User: The target is the Aphanomyces protein Aste57867_18108.

Target sequence: MPPTAPTAAASKKTIEESFRGESTRRAYNTYQKQFEAFLQAHKGGIAPEAAGTEDCTDFFHDLYTRGKKARTIDLAKSALVALFNSKSIKPNPAQDAIARQYIVGLQKFNKKNNID

Starting antibody Fv, each chain numbered sequentially: VH: QVQLTESGPGLVAPSQSLSITCTVSGFSLTSFGVHWVRQPPGKGLEWLVVINWNGKENYNSALKSRLSISKDNSKSQVFLKMNSLQTDDTAMYYCARMNSRAYWGQGTTLTVSS VL: DIELTQSPATLSVTPGDSVSLSCRASQSLEGHLHWYQQKSHESPRLLIKYASMLLSGIPSRFSGSGSGTDFTLSINSVETEDFGMYFCQQSDDGVVTFGGGTKLEIK

Backbone model:
């Protein structure tokens, strides 16, 4: 893919940060859409903005049962944190101690079973 | 405290229509869906319909032609209508909220009898 | 539409016995199977979500297992308060299905 010429003297660092931010935004959007689809299919007609911590950990468990690795599920958690922050939801249900403990538990399980 | 309370006519003649109301408190109908489930005497649970947070409706396919659901978000009320009642529609009718936890009303009995 | 078939229809047991209740789905649920208890004259109570996740306040003698199409609710050492009806339930594509139920009764 040919490099895109930057407009007038944009620094390499600025261009690199633009690509990194875009890649992160795409990844977050992917998991946010998956979360919304999960809620629609399985969670009784709840609004995404009304989802609580248990709805989040249920989603992480669903990803786990579909074979996703702990680091991927941690990325999904970050995507949900961003979703709730963008809606000014406080406290953030994806940042609750229970949600963090679920992710830590998956990481310990993966290390014990040599799964990334 | 999440609460759901059903109210209905109690006794209805065959071929008439049922109208029952679920009044909710402790949550907003713009945030959560509400389901209707019935249970004939001595029998199991039969899911009927849901109205989602955004007003989308999903129906038990076997009963869809006789069912309709609506809500009034400002009054915190959900309305079930069932047409062409028969005696085998006699049941306890529940409304429920079903996300990560389940909250059920106490139910209202409908008897369909001549 | 997804169908849930519960077996047996009735279990007659003495308190202290251990039992297993079966729920079979007509297609894979990928673990999206939940268990309810209903005692006489009461509304249903959710016991287990996602096949094996026990809700808080539910005694540890209850457990769930299974995935795909075959799911089991187990009760180790049945107590007198456990008698009643047990239903499995799933939700997919916004549509809910209950199994026909298993009655747990005293022998």
């Amino acid at each position: 893919m040919p490099p895109t010429a930057p407009t007038a003297a944009a620094s390499k660092k600025t261009i690199e940060e633009s690509f990194r931010g875009e890649s992160t935004r795409r990844a977050y959007n992917t998991y946010q859409k998956q979360f919304e689809a999960f809620l629609q299919a399985h969670k009784g007609g709840i609004a995404p903005e009304a989802a609580g911590t248990e709805d989040c950990t249920d989603f992480f468990h669903d990803l786990y049962t579909r074979g996703k690795k702990a680091r991927t599920i941690d990325l999904a958690k970050s995507a949900l944190v961003a979703l709730f922050n963008s809606k000014s939801i406080k406290p953030n249900p994806a940042q609750d101690a229970i949600a963090r403990q679920y992710i830590v538990g998956l990481q310990k399980f993966n290390k014990k079973n040599n799964i990334d | 405290q999440v609460q759901l309370t059903e109210s209905g006519p109690g006794l209805v003649a065959p071929s008439q229509s049922l109208s029952i109301t679920c009044t909710v408190s402790g949550f907003s109908l713009t945030s959560f869906g509400v389901h209707w489930v019935r249970q004939p005497p001595g029998k199991g649970l039969e899911w009927l319909v849901v109205i989602n947070w955004n007003g989308k409706e999903n129906y038990n396919s076997a009963l869809k032609s006789r069912l309709s659901i609506s809500k009034d978000n400002s009054k915190s009320q959900v309305f079930l209508k069932m047409n062409s009642l028969q005696t085998d529609d006699t049941a306890m009718y529940y409304c429920a909220r079903m996300n990560s936890r389940a909250y059920w009303g106490q139910g209202t009995t409908l008897t369909v009898s001549s | 539409d997804i169908e849930l078939t519960q077996s047996p229809a009735t279990l007659s047991v003495t308190p202290g016995d251990s039992v297993s209740l079966s729920c079979r789905a007509s297609q894979s649920l990928e673990g999206h199977l939940h268990w309810y208890q209903q005692k006489s004259h009461e509304s249903p109570r959710l016991l287990i979500k996602y096949a094996s996740m026990l809700l808080s306040g539910i005694p540890s003698r209850f457990s769930g297992s299974g995935s795909g199409t075959d799911f089991t609710l187990s009760i180790n050492s049945v107590e007198t308060e456990d008698f009643g009806m047990y239903f499995c339930q799933q939700s997919d594509d916004g549509v809910v299905t209950f199994g026909g139920g298993t009655k747990l009764e005293i022998k």

All structures and binding outcomes here are computed predictions, not measurements.

The first step combines VH N52Q with VL E30R. VH Asn52 lies against target Gly45, and VL Glu30 forms a salt bridge with target Arg66. What happens?

Reply: Predicted binding is improved, so this becomes the template. The longer Gln52 reaches target Gln40 as well as Gly45, while Arg30 only grazes target His42, Asp62, Thr65 and Arg66. VH Ser100 and Arg101 lose contacts with the target. Glutamine's reach may help, but neither substitution is tested alone.

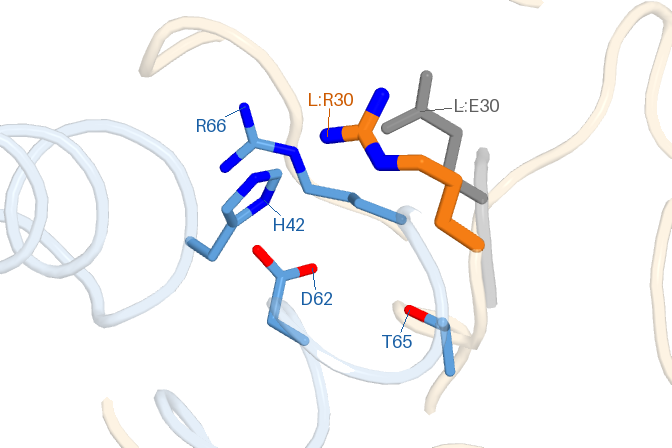
VL E30R near target His42, Asp62, Thr65 and Arg66, with the old side chain gray, the new one orange and target residues blue. The close-ups each come from a single predicted structure, whose polar contacts are dashed; the text goes by what most predictions agree on, which may be fewer bonds.

User: Next come VH F32Y and W53I. Phe32 touches target Ile46 and Ala50; Trp53 covers target Gly45 through Pro48 and hydrogen-bonds to that loop's backbone.

Reply: Predicted affinity falls sharply, and the complex cannot be modelled reliably. Isoleucine may be a poor replacement for a flat ring over the loop, though tyrosine's added hydroxyl could also matter.

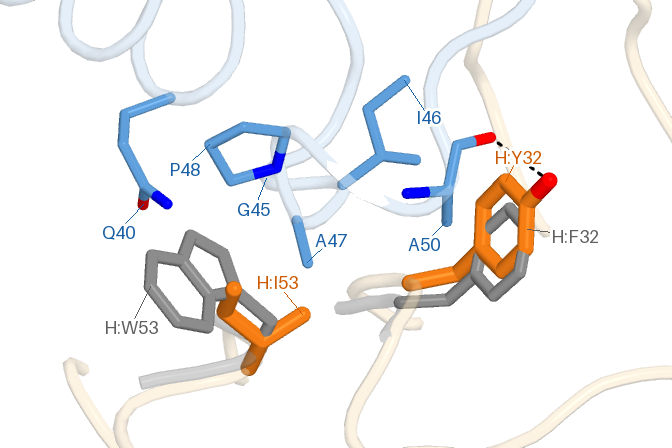
VH W53I and F32Y beside target Gly45 through Pro48 and Ala50.

User: What about VH N99Q with VL H32A? Asn99 rests against target Lys43. His32 contacts target Phe38, His42 and Asp62, hydrogen-bonding to the last.

Reply: This ranks far worse. Gln99 adds contact with target Ile46 and a hydrogen bond to Asp55, but Ala32 has no stable contact. Losing the imidazole, which provides both surface and a polar partner, is the likelier cause.

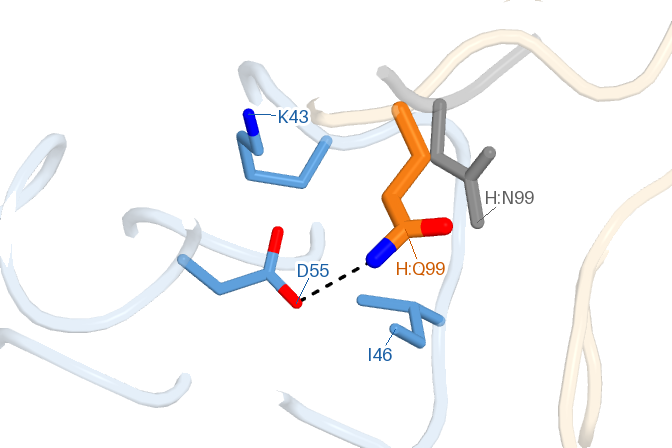
VH N99Q with target Lys43, Ile46 and Asp55.

User: And VH G33H with VL H32L? Gly33 makes a backbone hydrogen bond to target Gly45, and His32 still sits by target Phe38, His42 and Asp62.

Reply: The pair is predicted to be strongly deleterious, with no dependable binding geometry. A side chain at VH 33 may crowd the closely paired backbones, and leucine cannot reproduce histidine's hydrogen bond.

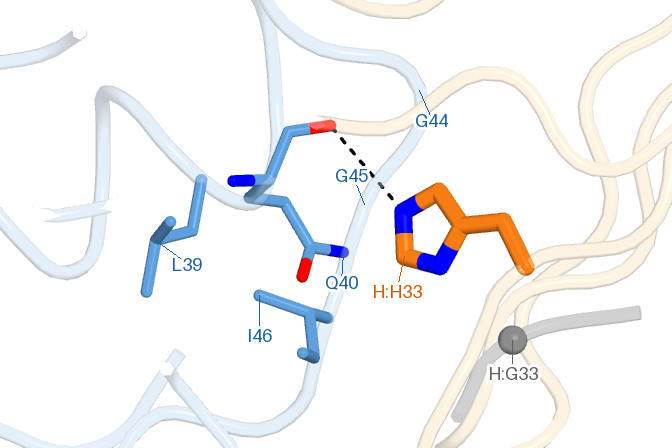
VH G33H near target Gly44, Gly45 and Ile46.

User: How do VH W53L and N99W fare? They replace the ring over target Gly45 through Pro48 and the asparagine against target Lys43.

Reply: Predicted binding is greatly reduced, and the antibody's placement is uncertain. Position 53 may need an aromatic face, or tryptophan may be too bulky at 99.

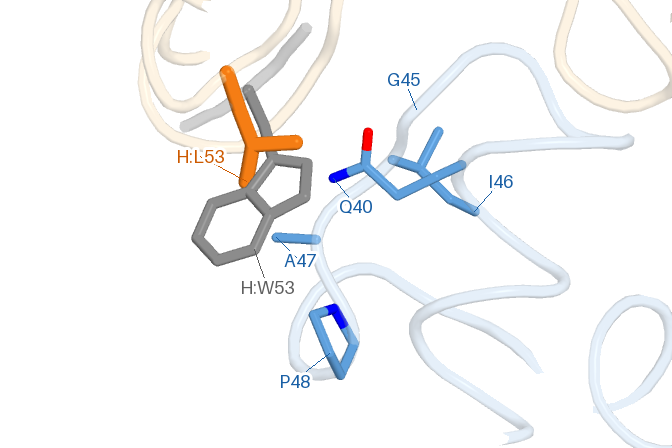
VH W53L beside target Gly45 through Pro48.

User: Now VH T30I and S100A. Thr30 brushes target Ala47, and Ser100 lightly touches target Lys43 and Asp55.

Reply: The design ranks much worse. Ile30 still skims Ala47, and Ala100 has faint contact with target Lys43 and Asp58. Both substitutions remove a hydroxyl, perhaps costly near charged residues, but these contacts do not explain so large a drop.

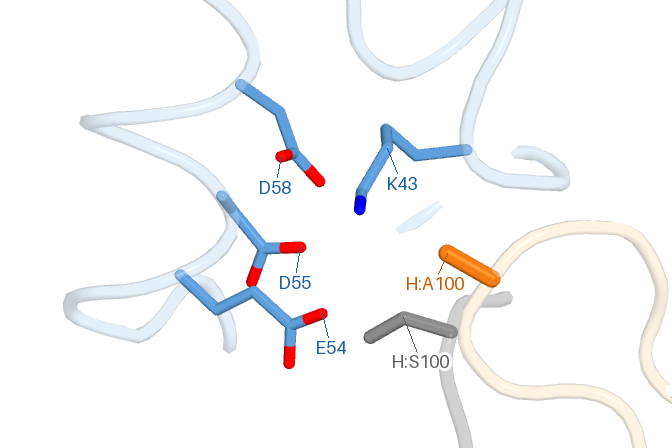
VH S100A with target Lys43, Glu54, Asp55 and Asp58.

User: What follows from VH S31N and G33M? Ser31 and Gly33 bond backbone to backbone with target Ala47 and Gly45, respectively.

Reply: Predicted affinity falls steeply, and no trustworthy arrangement emerges. Methionine may obstruct the close approach that glycine allows, although Asn31 cannot be ruled out.

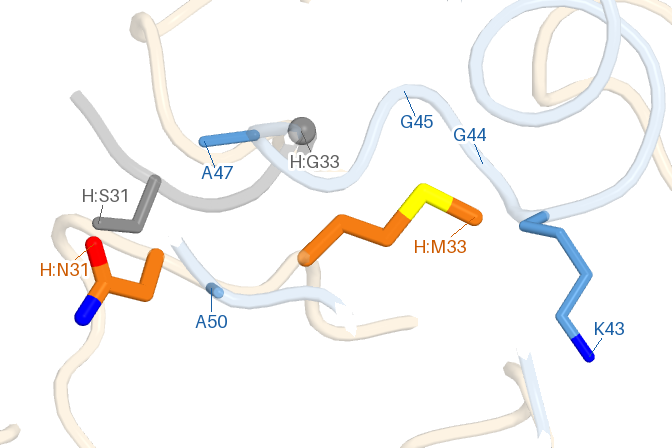
VH G33M and S31N near target Gly44, Gly45 and Ala47.

User: Consider VL R30H and G94N. Arg30 grazes target His42, Asp62, Thr65 and Arg66; Gly94 has a backbone hydrogen bond with target Ala41.

Reply: Predicted binding is reduced. His30 leans on Arg66, while Asn94 keeps the Ala41 bond and adds one to the backbone of target Gln40. Histidine's shorter reach and weaker charge may suit the area near Asp62 less well, but the contacts leave the cause unclear.

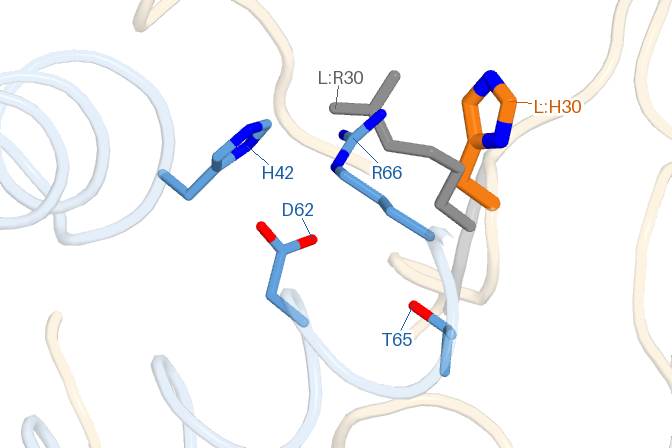
VL R30H with target His42, Asp62, Thr65 and Arg66.

User: Then VH N99R and VL D92E, where Asn99 touches target Lys43 and Asp92 touches target His42?

Reply: That ranks far worse. Arg99 meets target Ile46 and forms a salt bridge with Asp55, while Glu92 only brushes target Ala41 and His42. VH His35 and VL Ser91 lose their hydrogen bonds to the backbone of target Gly44 and Ala41. The longer side chains may shift the fit, costing more than the salt bridge returns.

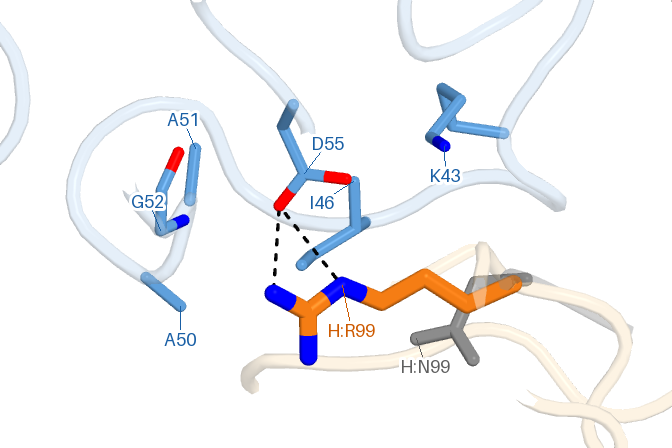
VH N99R near target Lys43, Ile46 and Asp55.

User: What of VH N99D with VL Y50I? Asn99 lies by target Lys43, and Tyr50 rests on target Asp58.

Reply: This is predicted to be beneficial and becomes the template. Asp99 contacts target Ile46, Ile50 keeps the Asp58 contact, and VH Ser100 regains a hydrogen bond to Lys43. Aspartate preserves asparagine's size and may suit the nearby positive charge, though no salt bridge appears and Ile50 could share the credit.

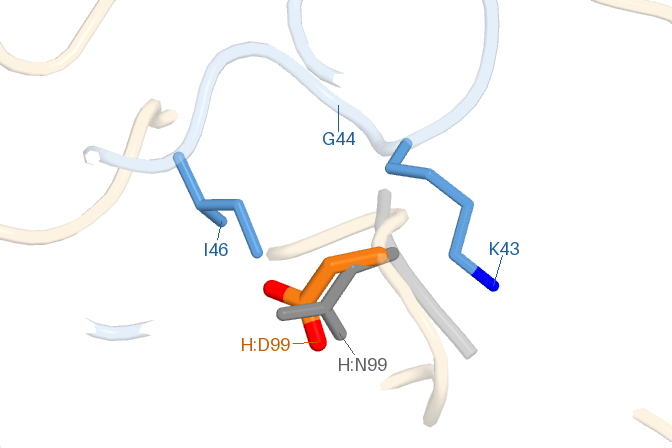
VH N99D with target Lys43, Gly44 and Ile46.

User: Next are VH H35F and VL D92E. His35 hydrogen-bonds to the backbone of target Gly44, and Asp92 now just skims target Ala41 and His42.

Reply: Predicted affinity falls. Phe35 touches Gly44 but cannot donate that hydrogen bond, and VH Gly33 loses its bond to target Gly45. Glu92 stays as peripheral as aspartate, so a looser hold on the loop is the likelier reason.

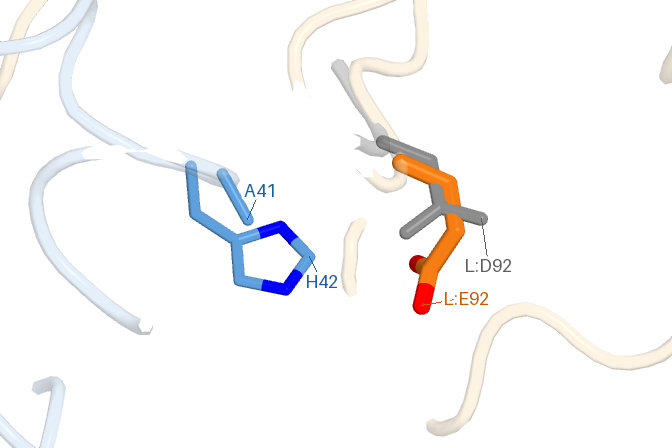
VL D92E beside target Ala41 and His42.

User: And VH Q52A with VL R30E? Gln52 contacts target Gln40 and Gly45. In this template, Arg30 salt-bridges target Asp62, hydrogen-bonds to Thr65 and lies against the like-charged Arg66.

Reply: The variant ranks worse. Ala52 reaches only Gly45, and Glu30 restores the Arg66 salt bridge while giving up Asp62 and Thr65. This fits the first step in suggesting that Gln52, Arg30 or both are useful.

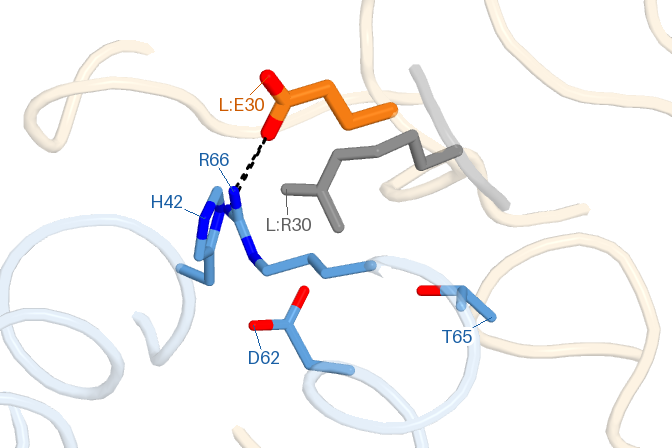
VL R30E with target His42, Asp62, Thr65 and Arg66.

User: How about VH F32L and VL D93E? Phe32 touches target Ile46 and Ala50, and Asp93 has marginal contact with target Ala41.

Reply: Together they are predicted to be deleterious. Leu32 retains Ile46 but loses Ala50, while Glu93 remains marginal. Phenylalanine probably spans this hydrophobic patch better.

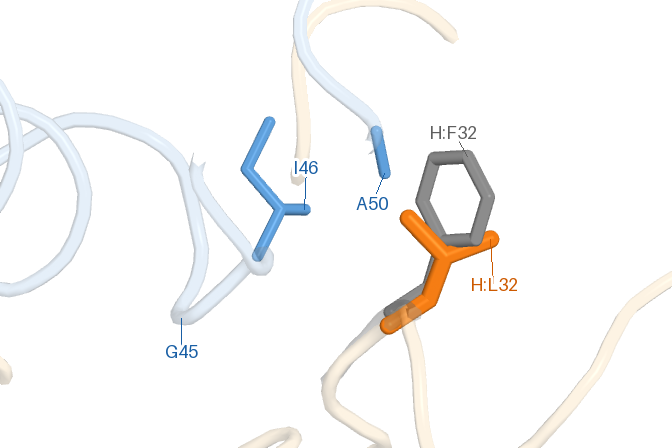
VH F32L near target Gly45, Ile46 and Ala50.

User: Now VH T30V and VL K49N. Thr30 brushes target Ala47. Lys49, a framework residue, forms salt bridges with target Glu54 and Asp58, close to Lys43.

Reply: Predicted binding is reduced severely, leaving the docking uncertain. Short, neutral asparagine cannot make those salt bridges, a plausible cause. However, the other variant lacking the Thr30 hydroxyl also ranks far worse, so valine may contribute.

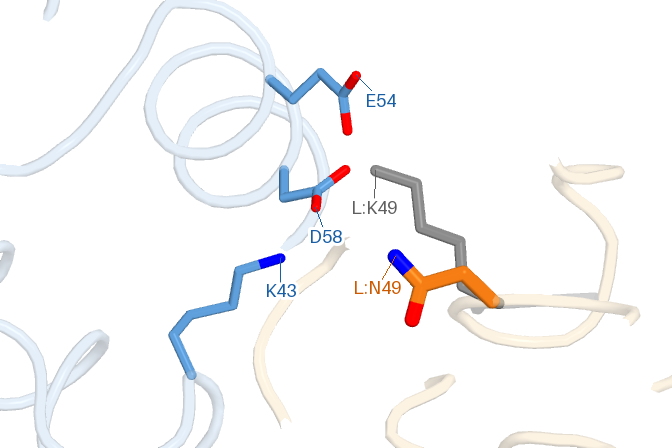
VL K49N, laid onto the template's pose, with target Lys43, Glu54 and Asp58.

User: What happens with VH S31L and W53F? Ser31 bonds through its backbone to target Ala47. Trp53 covers target Gly45 through Pro48, hydrogen-bonding to the Gly45 and Ile46 backbone.

Reply: Predicted affinity rises, making this the template. Leu31 keeps the Ala47 bond, which needs no particular side chain. Phe53 keeps the Gly45 bond and rests on Ile46 and Ala47, but loses Pro48 and the Ile46 bond. A smaller aromatic ring seems sufficient, though the contacts do not explain the gain.

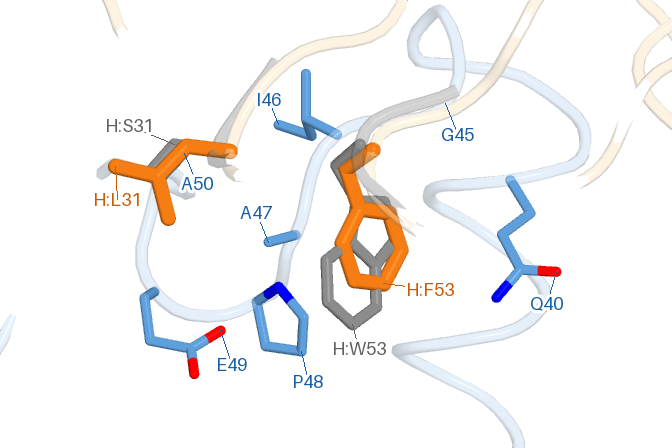
VH W53F and S31L along target Gly45 through Ala50.

User: And VH G33A with VL D92I? Gly33 has its backbone bond to target Gly45, and Asp92 rests against target His42.

Reply: Predicted binding is reduced. Ile92 preserves the His42 contact, but Ala33 touches target Gly44 and loses the Gly45 bond. VH His35 and Gln52 also lose their bonds to target Gly44 and Gln40. Even a methyl group seems to crowd the loop, consistent with the histidine and methionine variants.

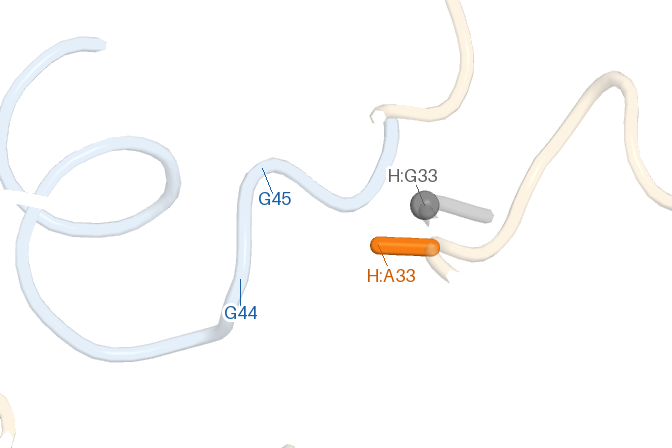
VH G33A beside target Gly44 and Gly45.

User: What about VH F53I with VL R30H? Phe53 bonds to target Gly45 and covers Ile46 and Ala47; Arg30 engages target Asp62, Thr65 and Arg66.

Reply: This ranks far worse. Ile53 still touches Ile46 and Ala47, but its Gly45 bond disappears, as do the loop hydrogen bonds of VH Gly33 and His35. His30 hydrogen-bonds to Thr65 and Arg66 but lacks the Asp62 salt bridge. An aromatic ring at 53 may help seat the loop, though both changes could contribute.

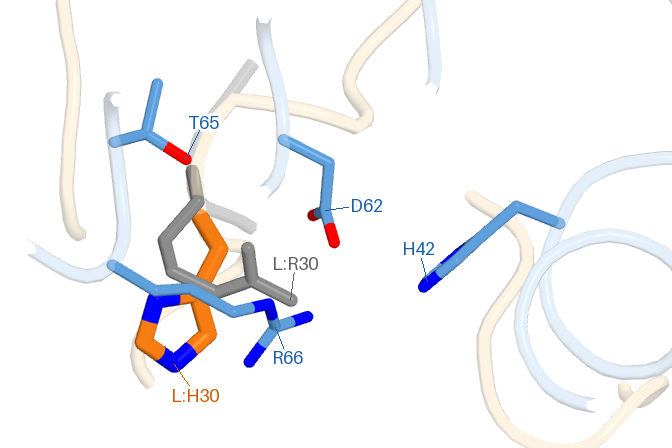
VL R30H with target His42, Asp62, Thr65 and Arg66.

User: Which design is best overall, and what does this target want?

Reply: The best carries VH S31L, N52Q, W53F and N99D with VL E30R and Y50I. It ranks far better than the start, with a confidently predicted interface.

Final sequence: VH: QVQLTESGPGLVAPSQSLSITCTVSGFSLTLFGVHWVRQPPGKGLEWLVVIQFNGKENYNSALKSRLSISKDNSKSQVFLKMNSLQTDDTAMYYCARMDSRAYWGQGTTLTVSS VL: DIELTQSPATLSVTPGDSVSLSCRASQSLRGHLHWYQQKSHESPRLLIKIASMLLSGIPSRFSGSGSGTDFTLSINSVETEDFGMYFCQQSDDGVVTFGGGTKLEIK

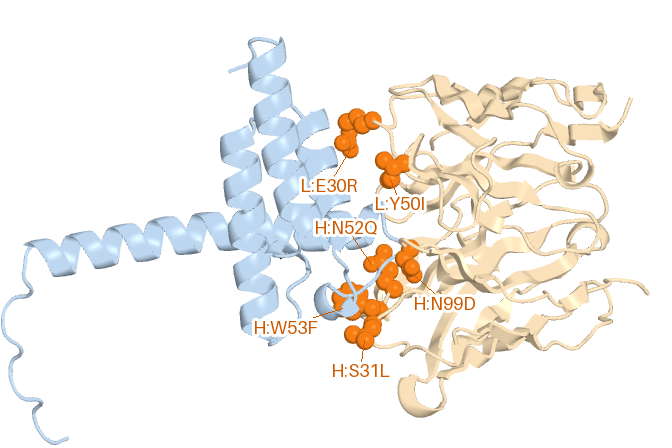
The final complex, with the target pale blue, the binder pale orange and side chains that differ from the start as orange spheres.

Because substitutions come in pairs, individual preferences are inferences. The predictions favor a close backbone fit to the target's Gly44 to Ala47 loop. In VH, that means glycine at 33, histidine's hydrogen bond at 35, phenylalanine at 32, an aromatic ring at 53 and glutamine reaching target Gln40 from 52. Position 31 bonds through its backbone and accepts leucine.

Along the target's helices, the predictions favor polar and charged partners: VL His32 and Arg30 for Asp62, VL Lys49 for Glu54, and VH Ser100 for Lys43 and Asp55, with a compact aspartate at VH 99. VL Ser91 and Gly94 hold the backbone of target Ala41.

They disfavor any side chain at VH 33, aliphatic replacements at VH 53, longer residues at VH 99, and removing the polar groups that anchor the interface, even when a new contact forms in exchange.